# Designing a minibinder against a Pseudomonas ACT domain protein

The only cysteine in the target sequence sat on a helix at the binding site, next to a patch of hydrophobic side chains and an open β-strand edge. The target was an ACT domain-containing protein from Pseudomonas, and the binder was a 92-residue minibinder.

Target sequence: MPMLEAVPALPRRADVWNASNALVTVRYRIQAQAQPALMCQVLNLFALQYLIPGQINMVRHGDDLHIEVDVDAVSAHRAEVIGEKMRNLIDVDTVALETLTSALPIEQPAARAMA

Starting binder: MSKYSNDGITVEITIEGKEYNPETGYTELALVIEIEVDGKVYYLDALLRVNKDGDYSLIMDDLEQLKELSEEDLITIFQQIFKKIEEIVESQ

The two are predicted to dock like this:
Amino acid sequence: MPMLEAVPALPRRADVWNASNALVTVRYRIQAQAQPALMCQVLNLFALQYLIPGQINMVRHGDDLHIEVDVDAVSAHRAEVIGEKMRNLIDVDTVALETLTSALPIEQPAARAMA
Amino acid sequence: MSKYSNDGITVEITIEGKEYNPETGYTELALVIEIEVDGKVYYLDALLRVNKDGDYSLIMDDLEQLKELSEEDLITIFQQIFKKIEEIVESQ
């Protein structure tokens, strides 16, 4: 029985494309001390990585700043790299990442035959 | 730029609606953020809530419109947006 399924190049490339490089939506929750430069610094990290947030929600209360940023179509690895850069910013207390969707949405408009 | 302002980046924020909520003490501002980059114009909607102590919340949506812009332009845009947001907060 020859092992013709041992083709890491073909199914592995398709696998990497579809499974291990799956794009998700990530929500960053950032707790920080409220400073005007901090908000720009956080968002600049996304811009420098060619990531455009889908939604930004910021709340300032006294000296505290809470920032939530939703980023679509990012790999989990890239999202964690950006999170680590945020944690290195002065005045950032915590950064938590939450994956909101596991994979790309189901693509079925053509499969549904335009009901 | 001297003949027209479309050679660079400009950001303008217009308050389209303003409503005070006495139950929370916040003034709710409906904002339209107009961004012009080299003659192309983008509009973002935002909701800003501000109280008399300067506490605020800001939500911005539809940022995907900006995905075609360079990272350098995006950095400038965000800096200008947040500078103007802080000015609005201080004016309330």
């Amino acid at each position: 029985m020859p092992m013709l399924e041992a083709v890491p190049a073909l199914p592995r490339r398709a696998d990497v494309w579809n499974a291990s490089n799956a794009l998700v939506t990530v929500r960053y929750r950032i707790q920080a001390q409220a400073q005007p430069a901090l908000m720009c610094q956080v968002l600049n990290l996304f811009a420098l990585q060619y990531l455009i947030p889908g939604q930004i929600n910021m709340v300032r209360h006294g000296d505290d700043l809470h920032i939530e940023v939703d980023v679509d179509a990012v790999s989990a690895h890239r999202a964690e790299v950006i999170g680590e850069k945020m944690r290195n910013l002065i005045d950032v207390d915590t950064v938590a990442l939450e994956t909101l969707t596991s994979a790309l949405p189901i693509e079925q408009p053509a499969a549904r035959a335009m009901a | 730029m001297s003949k027209y302002s479309n050679d660079g980046i400009t950001v303008e924020i217009t308050i389209e609606g303003k409503e005070y909520n006495p139950e929370t003490g916040y003034t709710e501002l409906a904002l339209v953020i107009e961004i012009e980059v080299d003659g192309k114009v983008y509009y973002l909607d935002a909701l800003l809530r501000v109280n008399k102590d300067g506490d605020y919340s800001l939500i911005m949506d539809d940022l995907e419109q900006l995905k075609e812009l360079s990272e350098e332009d995006l950095i400038t845009i965000f800096q200008q947006i947040f500078k103007k947001i802080e000015e609005i907060v201080e004016s309330q």

Every complex described here was modelled, and every binding outcome was predicted from those models, not measured.

In the starting design, the binder's fourth strand paired with the target's edge strand, with backbone hydrogen bonds from binder Y56, L58 and M60 to target R60, M58 and I56. Binder L63, in the first helix, covered target P53 and I56, while the second helix lay along target M39 to L48. Each step mutated the working design, meaning the best binder so far. All mutations were in the binder, and target residues are marked as such.

## The ends of the strand pair and the helix face

In step 1, with L63→Q, predicted binding came out about equal to that of the starting design. Leucine had rested against target P53 and I56, whereas glutamine hydrogen-bonded to the backbone of target P53 and G54. The polar bonds apparently made up for the lost hydrophobic contact without surpassing it, and L63 stayed.

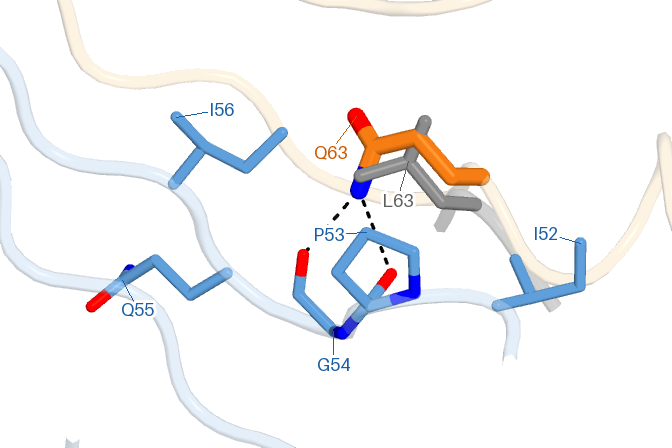
L63→Q beside target I52 to I56, with the old side chain gray, the new one orange and target residues blue. These views use one predicted model apiece and draw its polar contacts as dashes; the discussion ignores those that don't recur across predictions.

Step 2 combined D55→L, L58→H and F82→W, which were predicted to leave the binder holding the target far less tightly. The original residues had touched target H61 and G62, target M58, and the hydrophobic patch around target M39, respectively. The mutant could not be placed reliably on the target, so there were no new contacts to interpret and no single mutation to blame. All three were dropped.

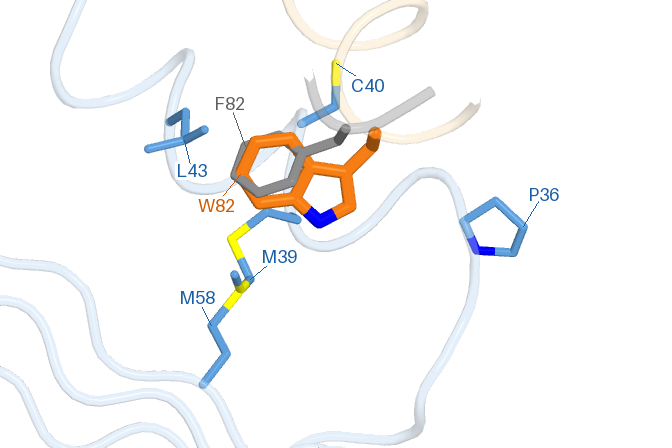
F82→W among target P36, M39, C40, L43 and M58.

Per the model, D55→E in step 3 probably lowered affinity. Glutamate preserved the hydrogen bond and packing with target H61 but lost aspartate's bond to the backbone of target G62. Since the charge was unchanged, the likely cause was the extra methylene, which may have carried the carboxylate past that backbone. D55 was retained.

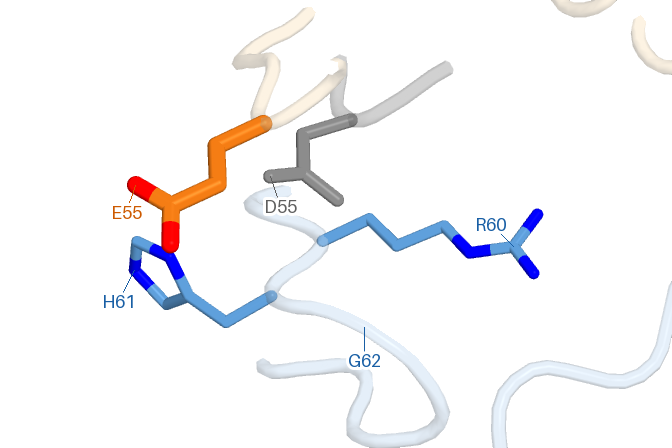
D55→E next to target R60, H61 and G62.

With D55→K, I75→V and F82→M in step 4, computed binding came out far weaker than for the working design, and the set was discarded. No trustworthy complex emerged. The mutations reversed a charge beside target H61, shortened the side chain on target N44 and removed the ring from the hydrophobic patch, any of which could have contributed.

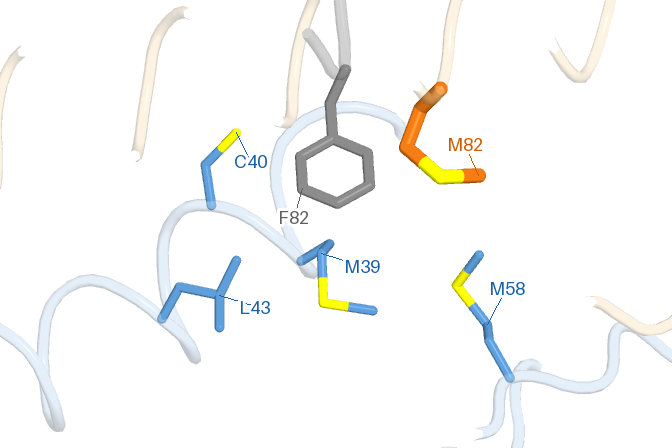
F82→M facing target M39, C40, L43 and M58.

Step 5, Q79→P, probably left the binder attached more tightly in the model. Proline lay against the target's cysteine, C40, as glutamine had, while binder L63 lost touch with target P53 and binder F82 with target C40. These contacts did not explain the gain. Proline usually disturbs a helix, but a compact, nonpolar ring may have suited this spot. P79 entered the working design.

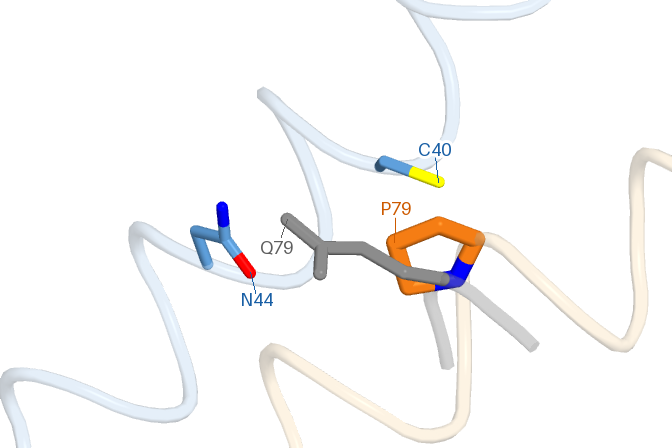
Q79→P near target C40 and N44.

## Around the target's loop and the adjoining strand

According to the model, D61→K in step 6 probably did not alter affinity. Aspartate's hydrogen bond to target Q55 gave way to lysine lying against the same residue. Neither that bond nor the negative charge seemed essential, and the working design kept D61.

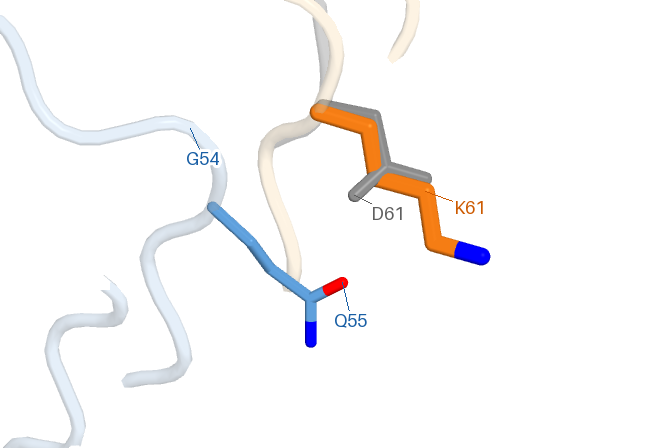
D61→K beside target G54 and Q55.

With E64→Q and I75→M in step 7, predicted binding came out stronger, and both were carried forward. E64 had only grazed target I52 to G54, but glutamine hydrogen-bonded to the backbone of target I52, plausibly because an amide can donate a hydrogen where a carboxylate cannot. Methionine kept isoleucine's contact with target N44 and also reached target L48. Binder E71 gained contact with target A47 as well. Either mutation, or both, could have supplied the benefit.

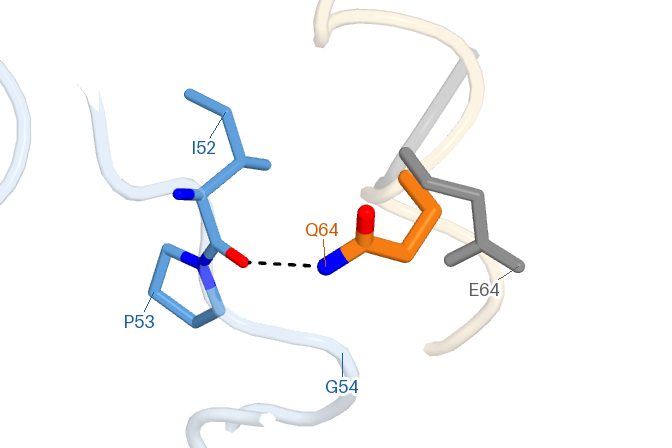
E64→Q alongside target I52, P53 and G54.

Step 8, L63→Y, was expected to leave the binder gripping far less tightly. Tyrosine touched target P53 in addition to I56, but the backbone bond between binder D62 and target G54 disappeared. So did the contacts of binder Y56 with target M58 and binder E71 with target A47. The rigid ring was probably too bulky here and shifted the wider interface, so leucine remained.

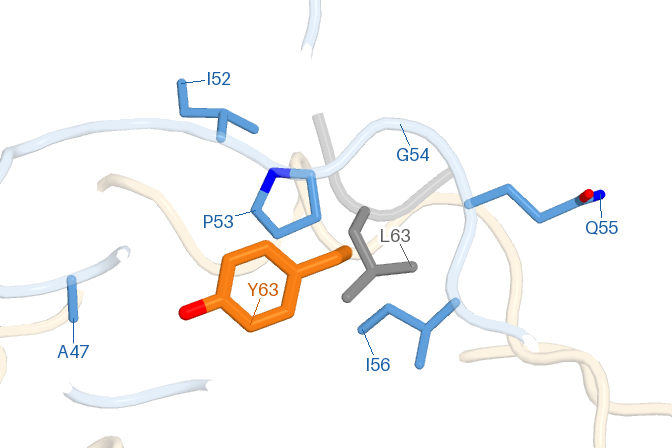
L63→Y with target A47 and I52 to I56.

Per the model, M60→I, F82→W and E86→K in step 9 probably cut affinity sharply, and none was kept. Position 60 held its backbone bond to target I56. Tryptophan stayed on target M39 and M58 and bonded to the backbone of target P36, but lacked the contacts with target C40 and L43 that F82 made in the working design. Lysine lost E86's faint contact with target R60, and binder Y56 came off target M58. An oversized ring at 82 was a plausible cause, though it was never tested alone.

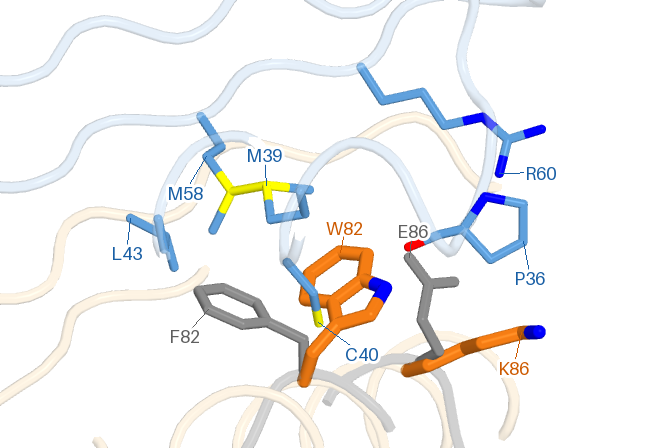
F82→W and E86→K with target P36, M39, C40, L43, M58 and R60.

With S57→A in step 10, computed binding came out roughly level with the working design. Serine had leaned on target V59, while alanine only brushed target M58 and V59, and binder M75 slipped off target L48. Those contacts seemed to count for little. S57 stayed.

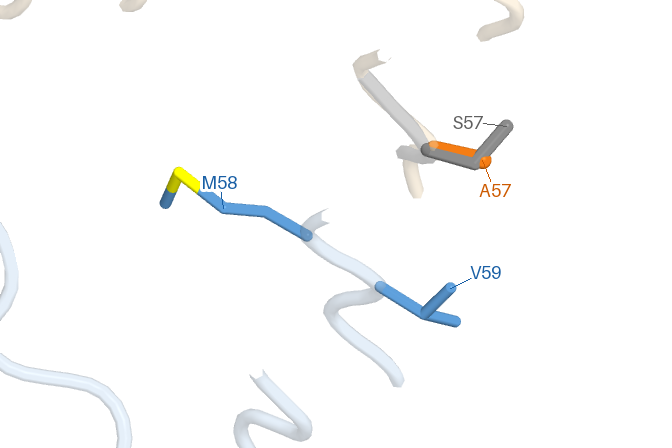
S57→A opposite target M58 and V59.

Step 11 brought I59→L, L63→A and E71→K, which were predicted to loosen binding greatly. L59 pressed on target Q55, N57 and P109, where isoleucine had only skimmed the strand, and K71 extended beyond target A47 to L48 and Y50. Alanine exchanged leucine's packing on target I56 for a backbone bond to target P53. Binder D62 now lay against target G54 without its backbone bond, D61 lost its bond to target Q55, and M75 left target L48. The bond to target G54 had also vanished in step 8, suggesting that this end of the pairing mattered. The set was rejected.

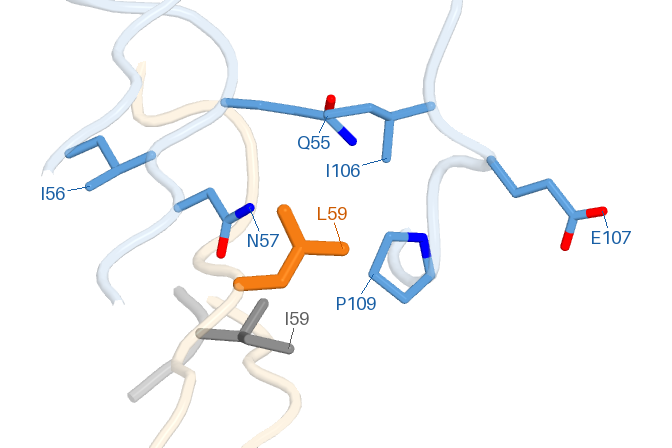
I59→L near target Q55 to N57, I106, E107 and P109.

## The helix face and the middle of the strand pair

In the model, E71→P in step 12 probably boosted affinity. Glutamate had been resting on target A47, and proline touched both A47 and target Y50. Proline is often comfortable near the start of a helix, and its ring may have given the tyrosine a better nonpolar partner. P71 joined the working design.

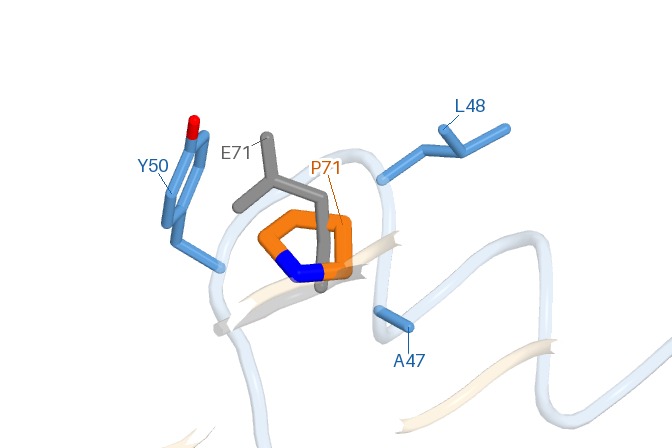
E71→P beside target A47, L48 and Y50.

With F78→I in step 13, predicted binding came out weaker. Isoleucine kept the contact with target L43 and added target C40, so the contacts alone did not account for the loss. A broad aromatic ring may have filled the space between the helices better than a shorter, β-branched side chain. F78 was retained.

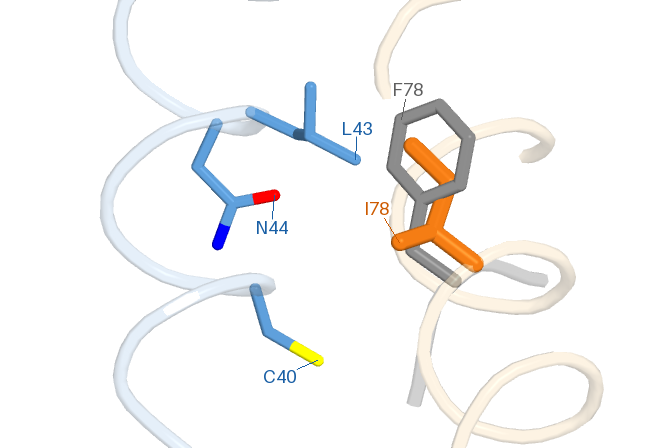
F78→I facing target C40, L43 and N44.

Step 14, made up of M1→S, L58→F and D61→K, probably left the modelled binder attached just as tightly. Position 1 had no stable target contact in either form. Phenylalanine reproduced leucine's backbone bond and packing with target M58, lysine again replaced the bond to target Q55 with simple contact, and binder I59 settled against target N57. The ring at 58 appeared to fit, but none of the three was adopted.

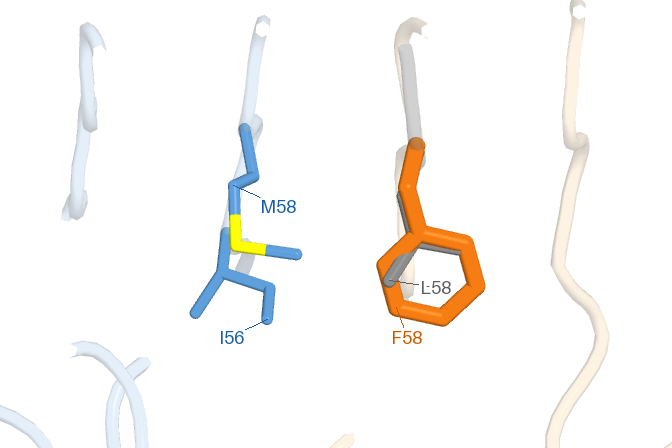
L58→F next to target I56 and M58.

Per the model, L74→R in step 15 probably made no real difference to affinity. Arginine kept leucine's contacts with target A47 and I52, presumably through its aliphatic stem. It added a hydrogen bond to the backbone of target L51, while binder Q64 lost its bond to target I52. The two effects may have cancelled, and L74 stayed.

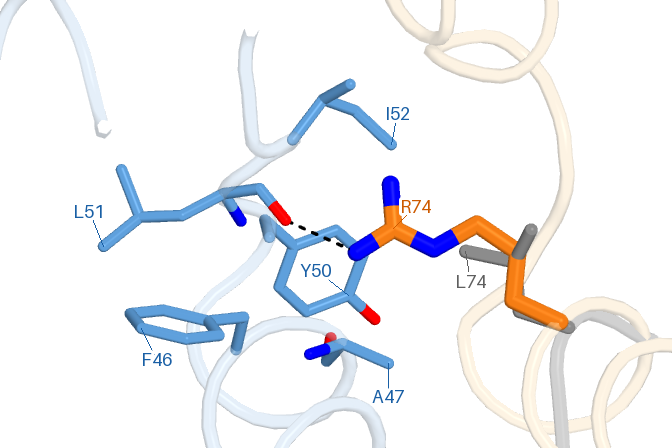
L74→R among target F46, A47, Y50, L51 and I52.

## Along the strand pair and its hydrophobic side

With D61→N in step 16, computed binding came out about the same as for the working design. Asparagine hydrogen-bonded to target Q55 just as aspartate had, a further sign that charge mattered little here. It was not taken up.

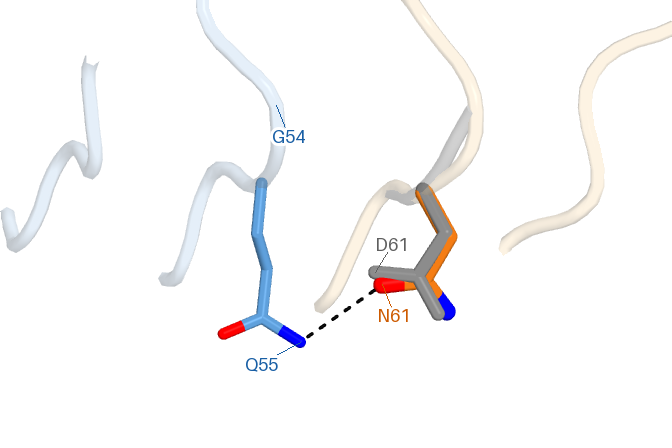
D61→N beside target G54 and Q55.

Step 17 joined L58→F, L63→M and F78→Y, which were predicted to tighten binding, and all three were kept. F58 held on to target M58 and now reached target I56. M63 preserved leucine's contact with target I56, adding target P53 and a backbone bond to target G54. Y78 sat on target L43 as phenylalanine had. Binder M60 and F82 also closed onto target I56, and I59 onto target N57. Fuller burial of target I56 was a likely source of the gain. No single mutation could be credited, and L58→F had earlier been part of a neutral set.

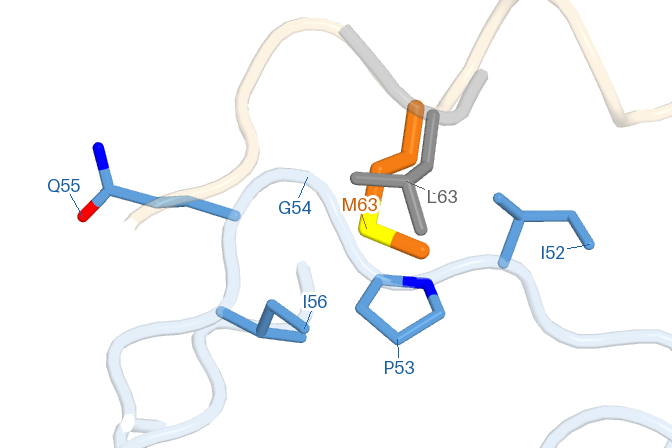
L63→M alongside target I52 to I56.

By the model's estimate, I59→T and D61→K in step 18 probably left affinity unchanged. Threonine stayed against target Q55 and replaced isoleucine's packing on target N57 with a hydrogen bond. Lysine lay on target Q55, as aspartate by then did, and binder S57 touched target V59. This largely polar face of the strand seemed to accept either kind of partner. Neither mutation was retained.

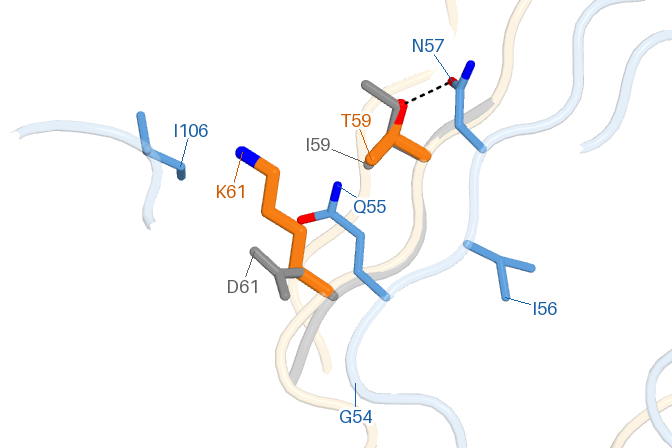
I59→T and D61→K with target G54 to N57 and I106.

With Y4→K and D55→N in step 19, predicted binding came out about equal, so the working design stood. Position 4 made no lasting target contact before or after. Asparagine kept both the packing on target H61 and the bond to the backbone of target G62, and binder S57 again met target V59. Set against glutamate in step 3, this suggested that length mattered more than charge at 55.

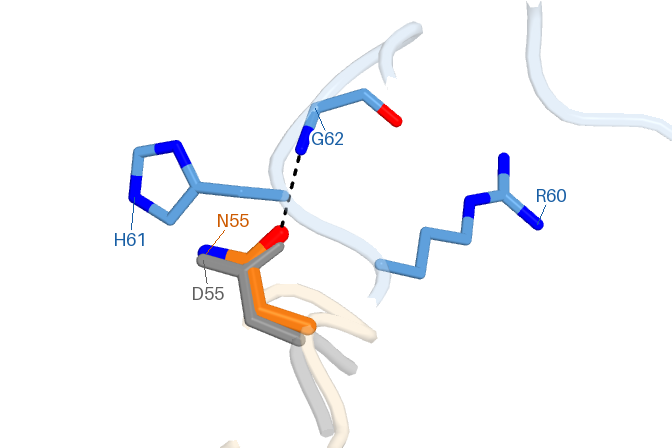
D55→N next to target R60, H61 and G62.

## The interface as a whole

The best design was the one made in step 17, carrying L58→F, L63→M, E64→Q, E71→P, I75→M, F78→Y and Q79→P. It was predicted to bind far better than the starting binder, and its interface was modelled with confidence.

Final binder: MSKYSNDGITVEITIEGKEYNPETGYTELALVIEIEVDGKVYYLDALLRVNKDGDYSFIMDDMQQLKELSPEDLMTIYPQIFKKIEEIVESQ

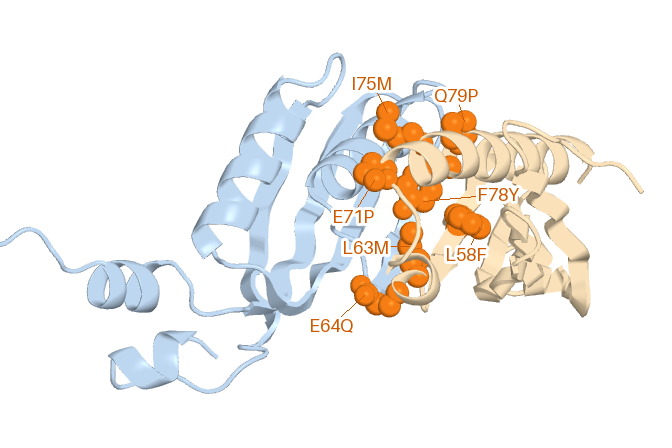
The final complex, with the target pale blue, the binder pale orange and side chains that differ from the start as orange spheres.

The predictions favored an unbroken backbone pairing from binder positions 56, 58, 60 and 62 to target R60, M58, I56 and G54. At one end, they preferred a short polar residue at 55, aspartate or asparagine, able to bond to target G62. At the other, they accepted leucine, glutamine or methionine at 63, and the best design paired M63 with Q64 on the target's loop. Positions 57, 59 and 61 looked comparatively permissive.

On the hydrophobic side, the favored design gathered F58, M60, M63 and F82 around target I56 and set an aromatic residue at 78 against target L43. Prolines at 71 and 79, facing target Y50 and C40, were the only mutations to improve predicted binding on their own. Between them, 74 and 75 offered aliphatic surface to the target's helix.

The predictions argued against glutamate at 55, tyrosine at 63 and isoleucine at 78. Every set that replaced F82 also fared far worse, so phenylalanine remained the safer choice there, although its role was never isolated. Added contacts were no guarantee of better predicted binding, particularly when the backbone bond to target G54 was lost.